Researcher: An aspartate sits near the end of a target helix, where the binder's CDR3 meets it through several hydrogen bonds. The target is the head vertex assembly chaperone of an unclassified Ishigurovirus, possibly just one domain, and the binder is a nanobody.

Target: MNAAELVKQIDINQKEREKDLPTLSKTLYDQIVKEMLDMEVTSHMVESRDVDNFLFDVGPEVTIGRWDFIRQYLIPEFKKNGFDAKCVYESIEITVNKQLEVMFKWNTN

Starting binder: QVQLQESGGGLVQAGGSLRLSCAASGSVTSKSVMGWYRQAPGKQREFVAISFLSYTKYAGSVKGRFTISRDNAKNTVYLQMNSLEPEDTAVYYCNVSQRRVQYWGQGTQVTVSA

Modelled complex:
């Protein structure tokens, strides 16, 4: 195996391990939104440690670090679904997008 | 505290099928990760499959042949094993993981004869 073949095989292995991460992100997203609904809030802080615990619990094949998962998968999942999401210290701040929140207040006055 | 009881193991010929069950009792919730691991003689315990909400994952060696499913009302996880091979011979363990704590069953023997 030459160096080019080595690099290609490493890339293939990494992509195989990562193919489920979008689904895992959607699963965690759905759970967090359910919690926000249950609490009846439009803003919520999720500790990065809780994401790390989730990644640990789903088992040995998940090797991505919590912050790489948060930035590459979880934050984009929230943003595409009408939330603002950003890292704040050791947490993720999730808020209903400002335009949606303004529309909601207009509709409920 | 979670207690796990596996059942459904046995002897089967290559190409055959078995269905394993694992009933969980105690503080298991729908948010718990439930799964199956196996250990062949002289080898380390290895991952087989997990189920968490809508998420499932399989080891490459069993993908397409094994199916994990879950009944949250009964706190029970199943492993349907099809197209069994002698290399699938192992003790199969049920696992629950929640808040970084792992719970294990006693295991059920699966033996696949040529």
């Amino acid at each position: 195996m030459n160096a080019a073949e080595l690099v290609k095989q490493i890339d293939i292995n990494q992509k195989e391990r990562e193919k489920d991460l979008p689904t895992l992100s959607k699963t965690l997203y759905d759970q967090i939104v359910k919690e926000m609904l249950d609490m009846e809030v439009t803003s919520h802080m999720v500790e990065s440690r809780d994401v790390d615990n989730f990644l640990f619990d789903v088992g040995p094949e998940v090797t991505i670090g919590r912050w790489d998962f948060i930035r590459q998968y979880l934050i984009p999942e929230f943003k595409k679904n009408g939330f603002d999401a950003k890292c704040v210290y050791e947490s993720i701040e999730i808020t209903v997008n400002k335009q949606l929140e303004v529309m909601f207040k207009w509709n409920t006055n | 505290q979670v207690q796990l009881q596996e059942s459904g193991g046995g002897l089967v010929q290559a190409g055959g099928s078995l269905r394993l069950s694992c009933a969980a009792s105690g503080s298991v919730t729908s948010k718990s990760v439930m799964g199956w691991y196996r250990q062949a003689p002289g080898k380390q315990r290895e991952f087989v499959a997990i189920s968490f909400l809508s998420y499932t994952k399989y080891a490459g060696s069993v993908k397409g042949r094994f199916t994990i499913s879950r009944d949250n009302a009964k706190n029970t996880v199943y492993l349907q094993m099809n197209s069994l091979e002698p290399e699938d011979t192992a003790v199969y363990y049920c696992n629950v993981s929640q808040r970084r704590v792992q719970y294990w069953g006693q295991g059920t023997q699966v033996t696949v004869s040529a």

Modeller: That is target D57, numbering sequentially along each chain. All structures and effects here are computed, from comparisons of predicted interfaces, and none is measured.

Researcher: Binder R99 hydrogen-bonds through its backbone to target D57. Does R99P weaken binding?

Modeller: Yes, predicted binding is weaker, with no reliable pose. Proline lacks an amide hydrogen and restricts the backbone, which probably disrupts that bond.

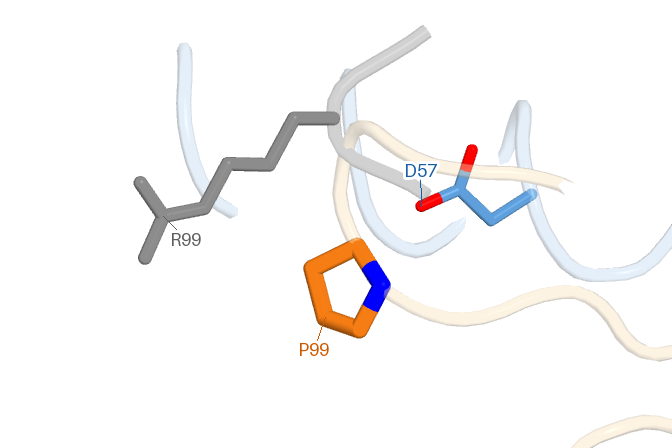
R99P beside target D57, with the old side chain gray, the new one orange and target residues blue. Here and below, any dashes link polar atoms that lie close in one sampled model; only those that persist from model to model count as bonds in the text.

Researcher: Binder K31 rests on target Q31 and forms a salt bridge with E35, while binder Q98 and Q102 graze target D57 and F56 respectively. Where does K31H/Q98N/Q102I stand?

Modeller: Behind the starting design in the predictions, without a settled pose. Histidine may lose the salt bridge, but no mutation is isolated.

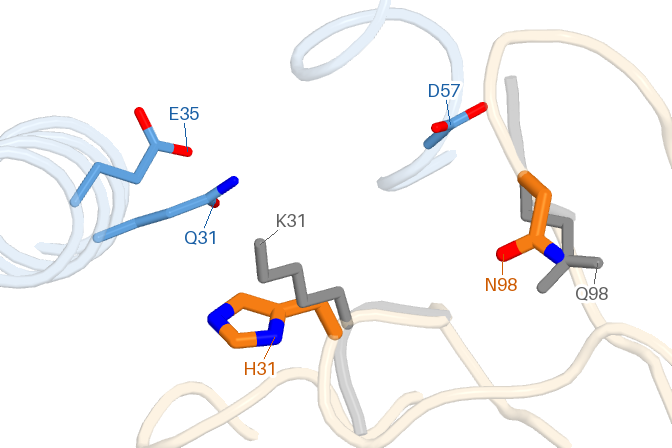
K31H and Q98N with target Q31, E35 and D57.

Researcher: Binder S54 brushes target T27, as Q102 does target F56. With S54D/Q102E, would the binder be poorer?

Modeller: Yes, a poorer one is predicted, its placement uncertain. Such faint contacts don't explain why.

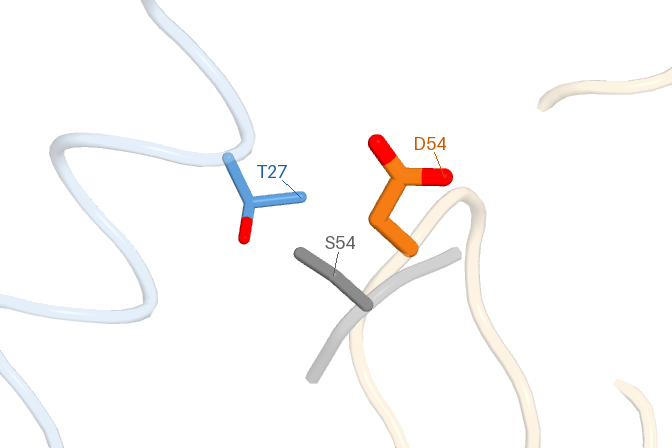
S54D with target T27.

Researcher: Binder Y55 lies against target T23 and L24. How does Y55M look?

Modeller: Poor: modelled binding deteriorates and no clear pose emerges. Flexible methionine probably cannot replace a broad ring on this helix surface.

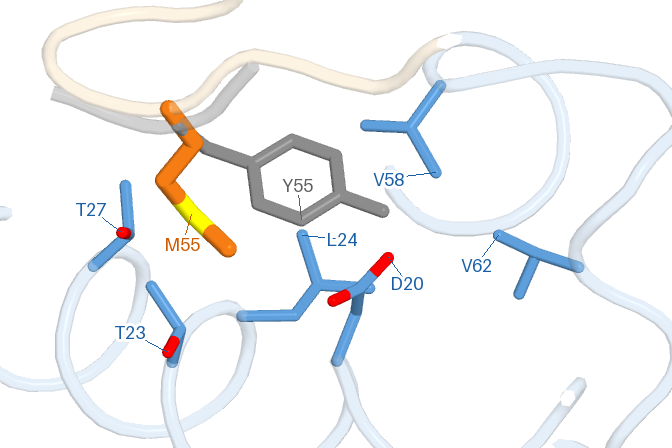
Y55M overlaid on the earlier pose, near target T23 and L24.

Researcher: Beside Y55, binder K57 forms a salt bridge with target D20. Does Y55D/K57E improve affinity?

Modeller: No, predicted affinity drops, and the pose is unreliable. The ring is gone and two acids would sit near target D20, so lost packing and repulsion are both plausible.

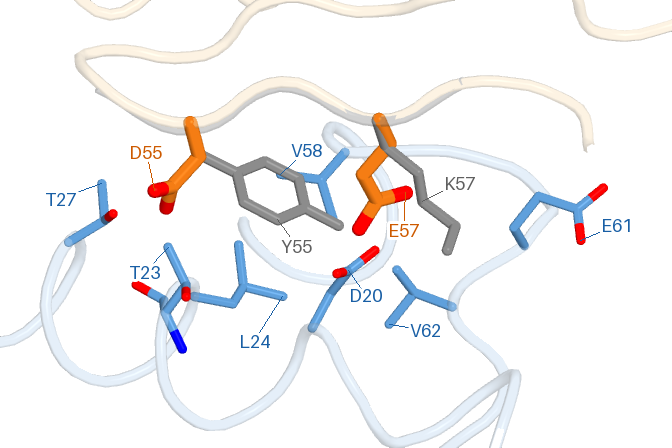
Y55D/K57E overlaid on the earlier pose, near target D20, T23, L24 and E61.

Researcher: Binder S97 hydrogen-bonds to target D57, and Y55 covers target T23 and L24. Does Y55I/S97F make a weaker binder?

Modeller: Yes, it is predicted weaker, with no dependable placement. Isoleucine may cover the helix poorly, while phenylalanine adds bulk and cannot make serine's bond.

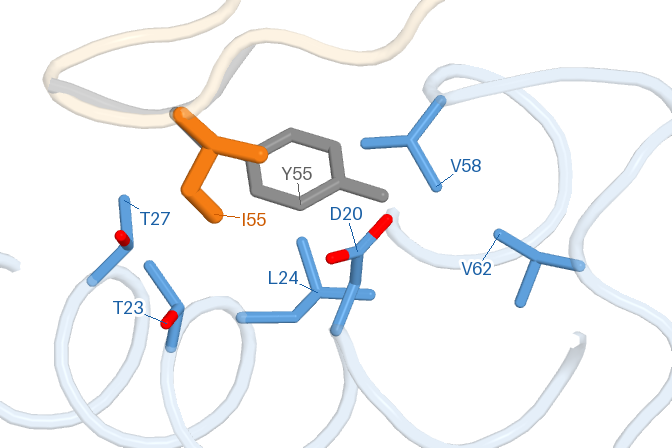
Y55I overlaid on the earlier pose, near target T23 and L24.

Researcher: Binder T56 has no lasting target contact. Where does T56E stand?

Modeller: About level with the start in predicted binding. Glutamate makes no lasting contact either, which probably explains it, and the mutation isn't kept.

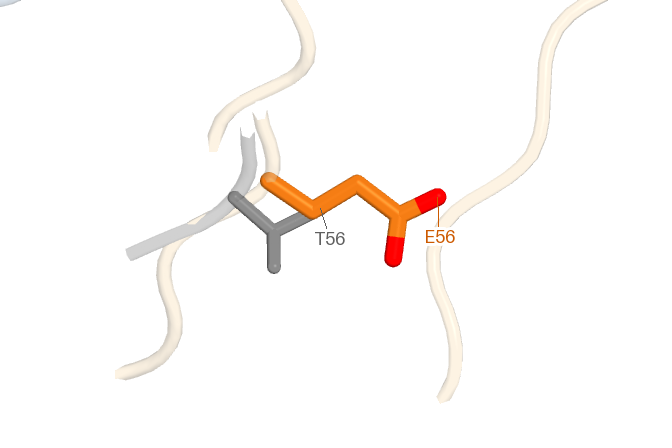
T56E, with no target residue close enough to draw.

Researcher: Binder R100 forms a salt bridge with target D52, leans on N53 and F56, and makes a backbone hydrogen bond to D57. Binder K57 pairs with target D20. Would K57N/R100G be poorer?

Modeller: Yes, computed binding is poorer and the pose unresolved. Both salt bridges would go, and glycine offers no side chain for packing; their shares are unknown.

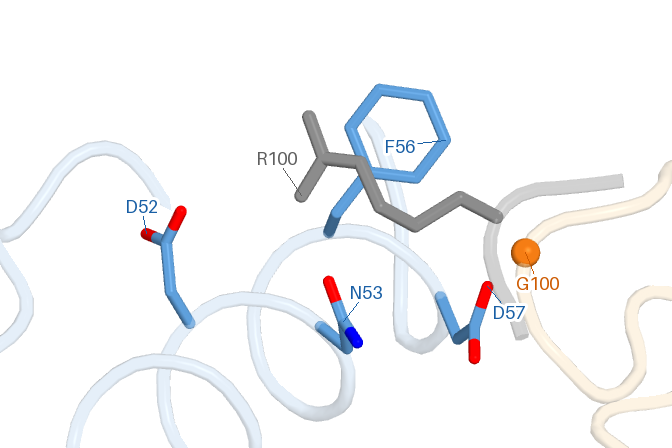
R100G overlaid on the earlier pose, near target D52, N53, F56 and D57.

Researcher: Binder F52 sits against target T27 and F54. How does F52Y look?

Modeller: Promising: predicted binding improves, making this the current lead. Tyrosine keeps both contacts and adds target V58. The ring probably sits more snugly, as no new hydrogen bond appears.

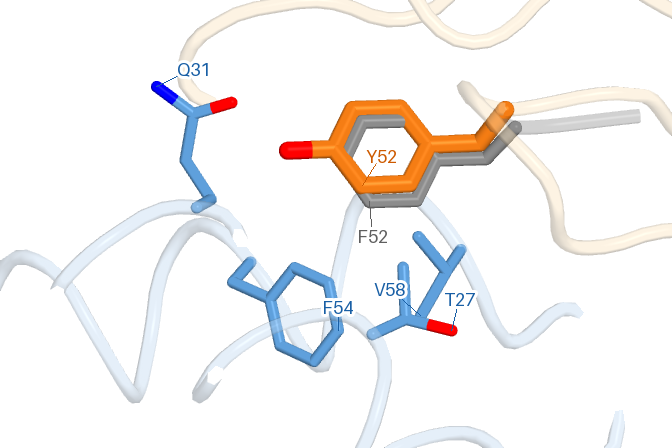
F52Y with target T27, Q31, F54 and V58.

Researcher: Binder S54 and Q98 skim target T27 and D57 respectively, while R100 engages target D52, N53, F56 and D57. Does S54D/Q98R/R100Q improve affinity?

Modeller: Yes, predicted affinity improves, and all three join the current lead. Binder Q100 gives up the salt bridge but hydrogen-bonds to target N53, retaining the packing and backbone bond. Binder Q102 now rests on target F56, whereas binder D54 and R98 contact little or nothing. Glutamine's amide may suit this spot, though it isn't tested alone.

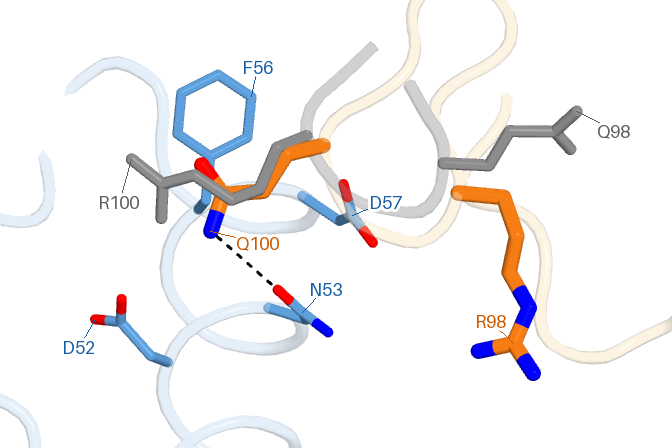
R100Q and Q98R with target D52, N53, F56 and D57.

Researcher: Binder Y52 touches target T27, F54 and V58, and S97 bonds to target D57. Does Y52D/S97Y weaken binding?

Modeller: Yes, it is predicted much weaker, with no credible pose. Aspartate would put charge on a largely nonpolar patch, and tyrosine may crowd target D57.

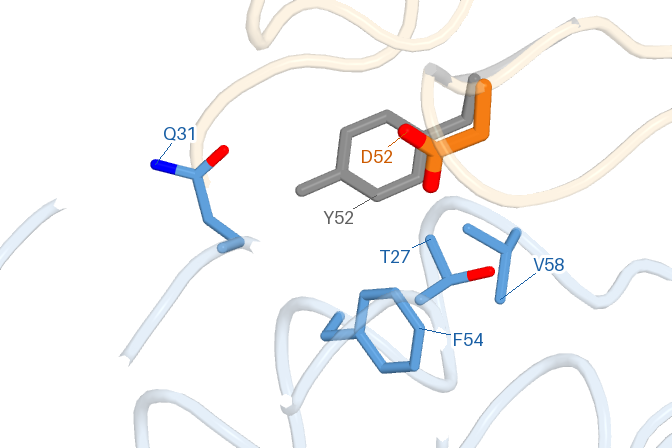
Y52D overlaid on the earlier pose, near target T27, Q31, F54 and V58.

Researcher: Binder S30 has no steady contact, and K31 meets target Q31 and E35. Where does S30R/K31L stand?

Modeller: Ahead in the predictions, so it becomes the current lead. Binder R30 hydrogen-bonds to target Q31, despite the nearby positive charge of target K34. Binder L31 and L53 both pack against target Q31. Enclosing that glutamine seems to outweigh losing the E35 salt bridge.

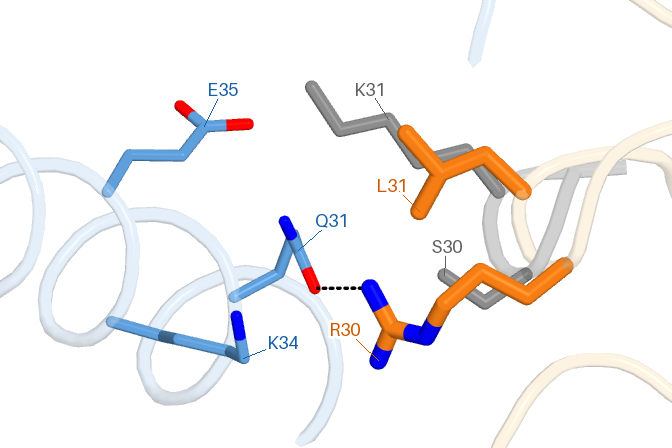
S30R/K31L with target Q31, K34 and E35.

Researcher: Binder V33 touches target D57 and V58, and binder I50 also touches V58. Would V33K/I50M be poorer?

Modeller: Yes, far poorer as modelled, and without a firm pose. Longer side chains may not fit here, even though lysine's charge complements target D57.

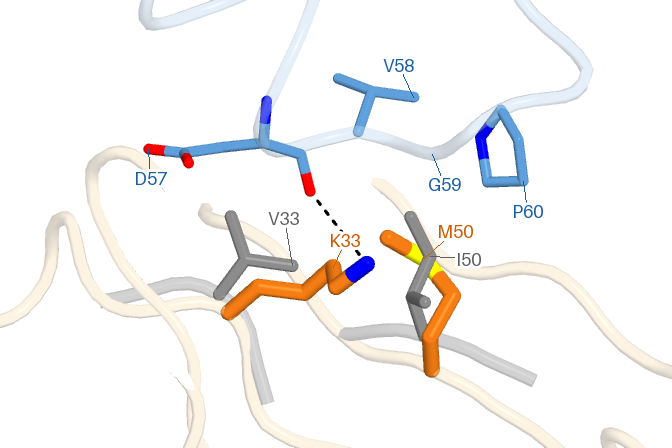
V33K/I50M with target D57, V58, G59 and P60.

Researcher: In the current lead, Y55 hydrogen-bonds to target D20 and covers T23, L24 and T27. Binder S97 still bonds to target D57. How does Y55F/S97Y look?

Modeller: Very poor: predicted binding falls sharply, leaving no trustworthy pose. Phenylalanine lacks the hydroxyl for target D20, but crowding at binder position 97 could equally be responsible.

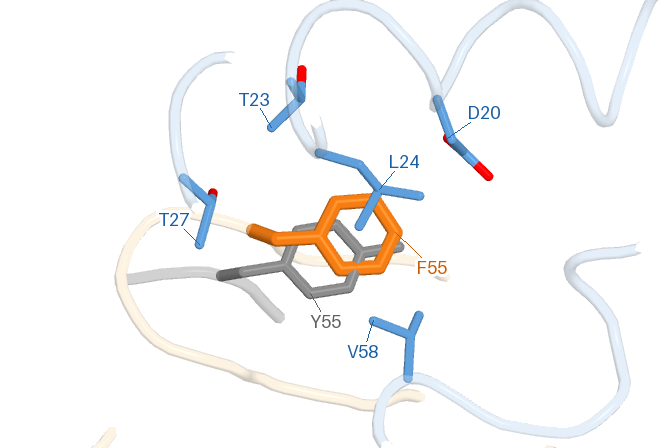
Y55F with target D20, T23, L24, T27 and V58.

Researcher: Binder L31 rests on target Q31, and I50 on target V58. Does L31N/I50V improve affinity?

Modeller: No, predicted affinity drops steeply. Binder V50 still reaches target V58, and Y55 gains packing on target D20. But binder N31 only grazes target Q31, and binder R30 and L53 lose their hold on it. That cluster's unravelling is a likely cause, though valine may contribute.

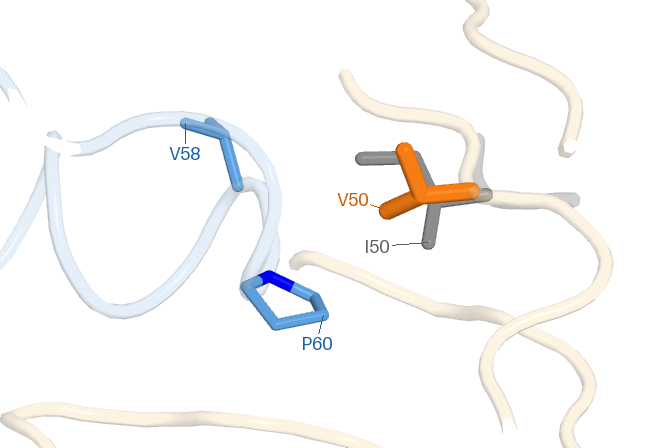
I50V with target V58 and P60.

Researcher: Binder I50 contacts target V58, and Y55 spans the helix from target D20 to T27. Does I50Y/Y55T make a weaker binder?

Modeller: Yes, far weaker by prediction, with its position undetermined. Tyrosine may overfill the space by target V58, while threonine is probably too short to span the helix.

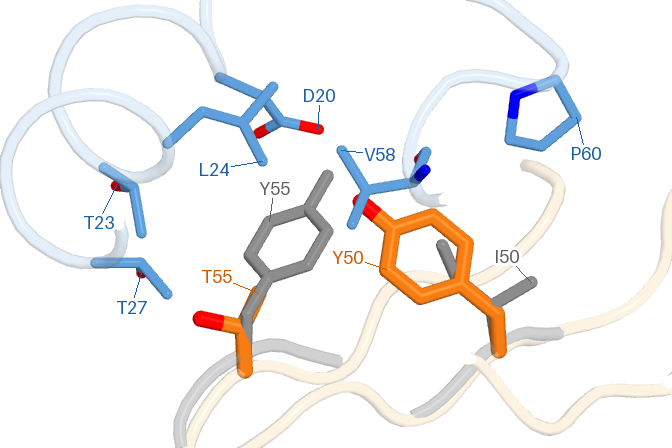
I50Y/Y55T overlaid on the earlier pose, near target D20, T23, L24, V58 and P60.

Researcher: Binder Q100 now hydrogen-bonds to target D52 and N53 and keeps its F56 and D57 contacts. Binder Y52 and Y55 cover the patches at target F54 and L24. Where does Y52W/Y55T/Q100T stand?

Modeller: Far behind the current lead in modelled binding, with no reliable pose. Tryptophan may be too large and the threonines too short, but these effects can't be separated.

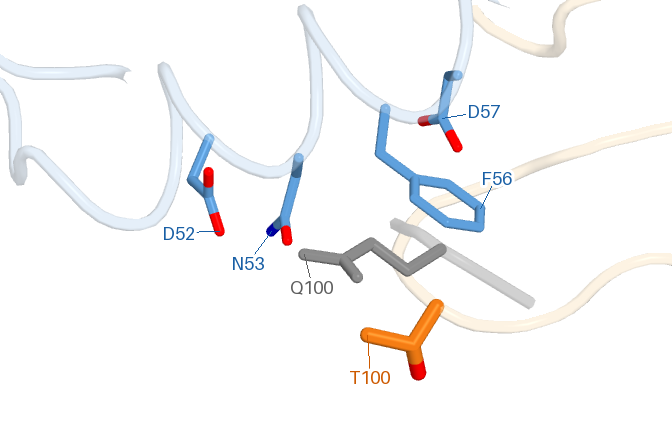
Q100T overlaid on the earlier pose, near target D52, N53, F56 and D57.

Researcher: Binder K57 now forms salt bridges with target D20 and E61, while S97 and the R99 backbone bond to target D57. Would K57N/S97Y/R99H be poorer?

Modeller: Yes, a much poorer binder is predicted, with no stable placement. Asparagine removes the charge pairing, and a ring at binder position 97 again accompanies a loss, though always alongside other mutations.

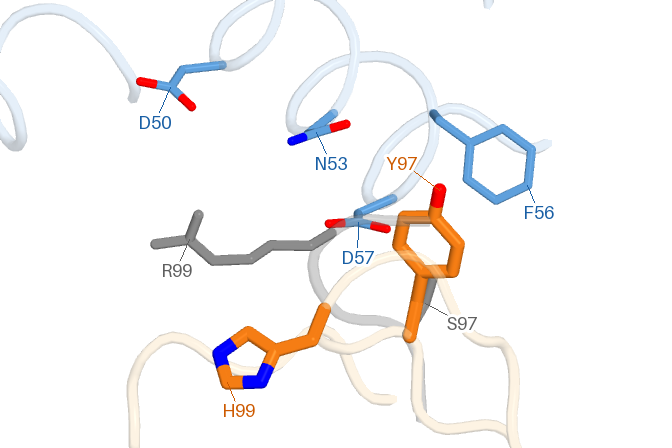
S97Y and R99H overlaid on the earlier pose, near target D50, N53, F56 and D57.

Researcher: Binder V33 touches target D57 and V58, while binder Y58 has no steady contact. How does V33A/Y58D look?

Modeller: Promising: computed binding improves, and both join the current lead. Binder A33 touches only target D57, binder D58 makes no steady contact, and K57 loses its bridge to target E61. The contacts don't explain the gain, though alanine might relieve crowding.

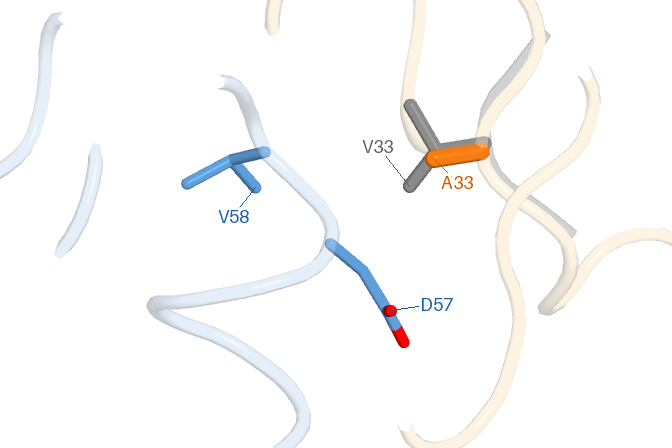
V33A with target D57 and V58.

Researcher: Which design is best overall?

Modeller: That one, carrying S30R/K31L/V33A/F52Y/S54D/Y58D/Q98R/R100Q. It is predicted to bind far better than the start, with moderate confidence in the interface.

Final binder: QVQLQESGGGLVQAGGSLRLSCAASGSVTRLSAMGWYRQAPGKQREFVAISYLDYTKDAGSVKGRFTISRDNAKNTVYLQMNSLEPEDTAVYYCNVSRRQVQYWGQGTQVTVSA

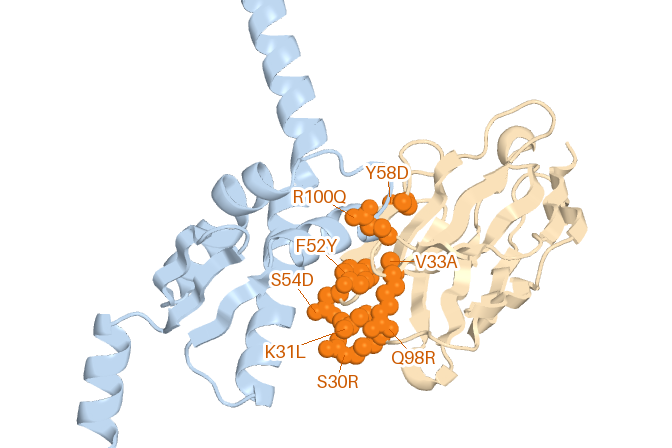
The final complex, with the target pale blue, the binder pale orange and the changed side chains as orange spheres.

Researcher: What does this target want from a binder?

Modeller: Around target D57, the predictions favor a small hydrogen-bonding serine at binder position 97, a backbone free to bond at 99 and 100, and a small residue at 33. Glutamine at binder 100 suits target D52, N53 and F56.

They favor binder Y52 and I50 against target F54 and V58, with framework Y37 and F47 on target P60. On the other helix, binder Y55 covers target T23 and L24 and joins binder K57 in holding target D20, while binder R30, L31 and L53 surround target Q31.

They disfavor proline at binder 99 and replacing Y55. Less certainly, since these come only in combinations, they argue against rings at binder 97, longer side chains at 33 and 50, aspartate or tryptophan at 52, and losing the positive charge at 57.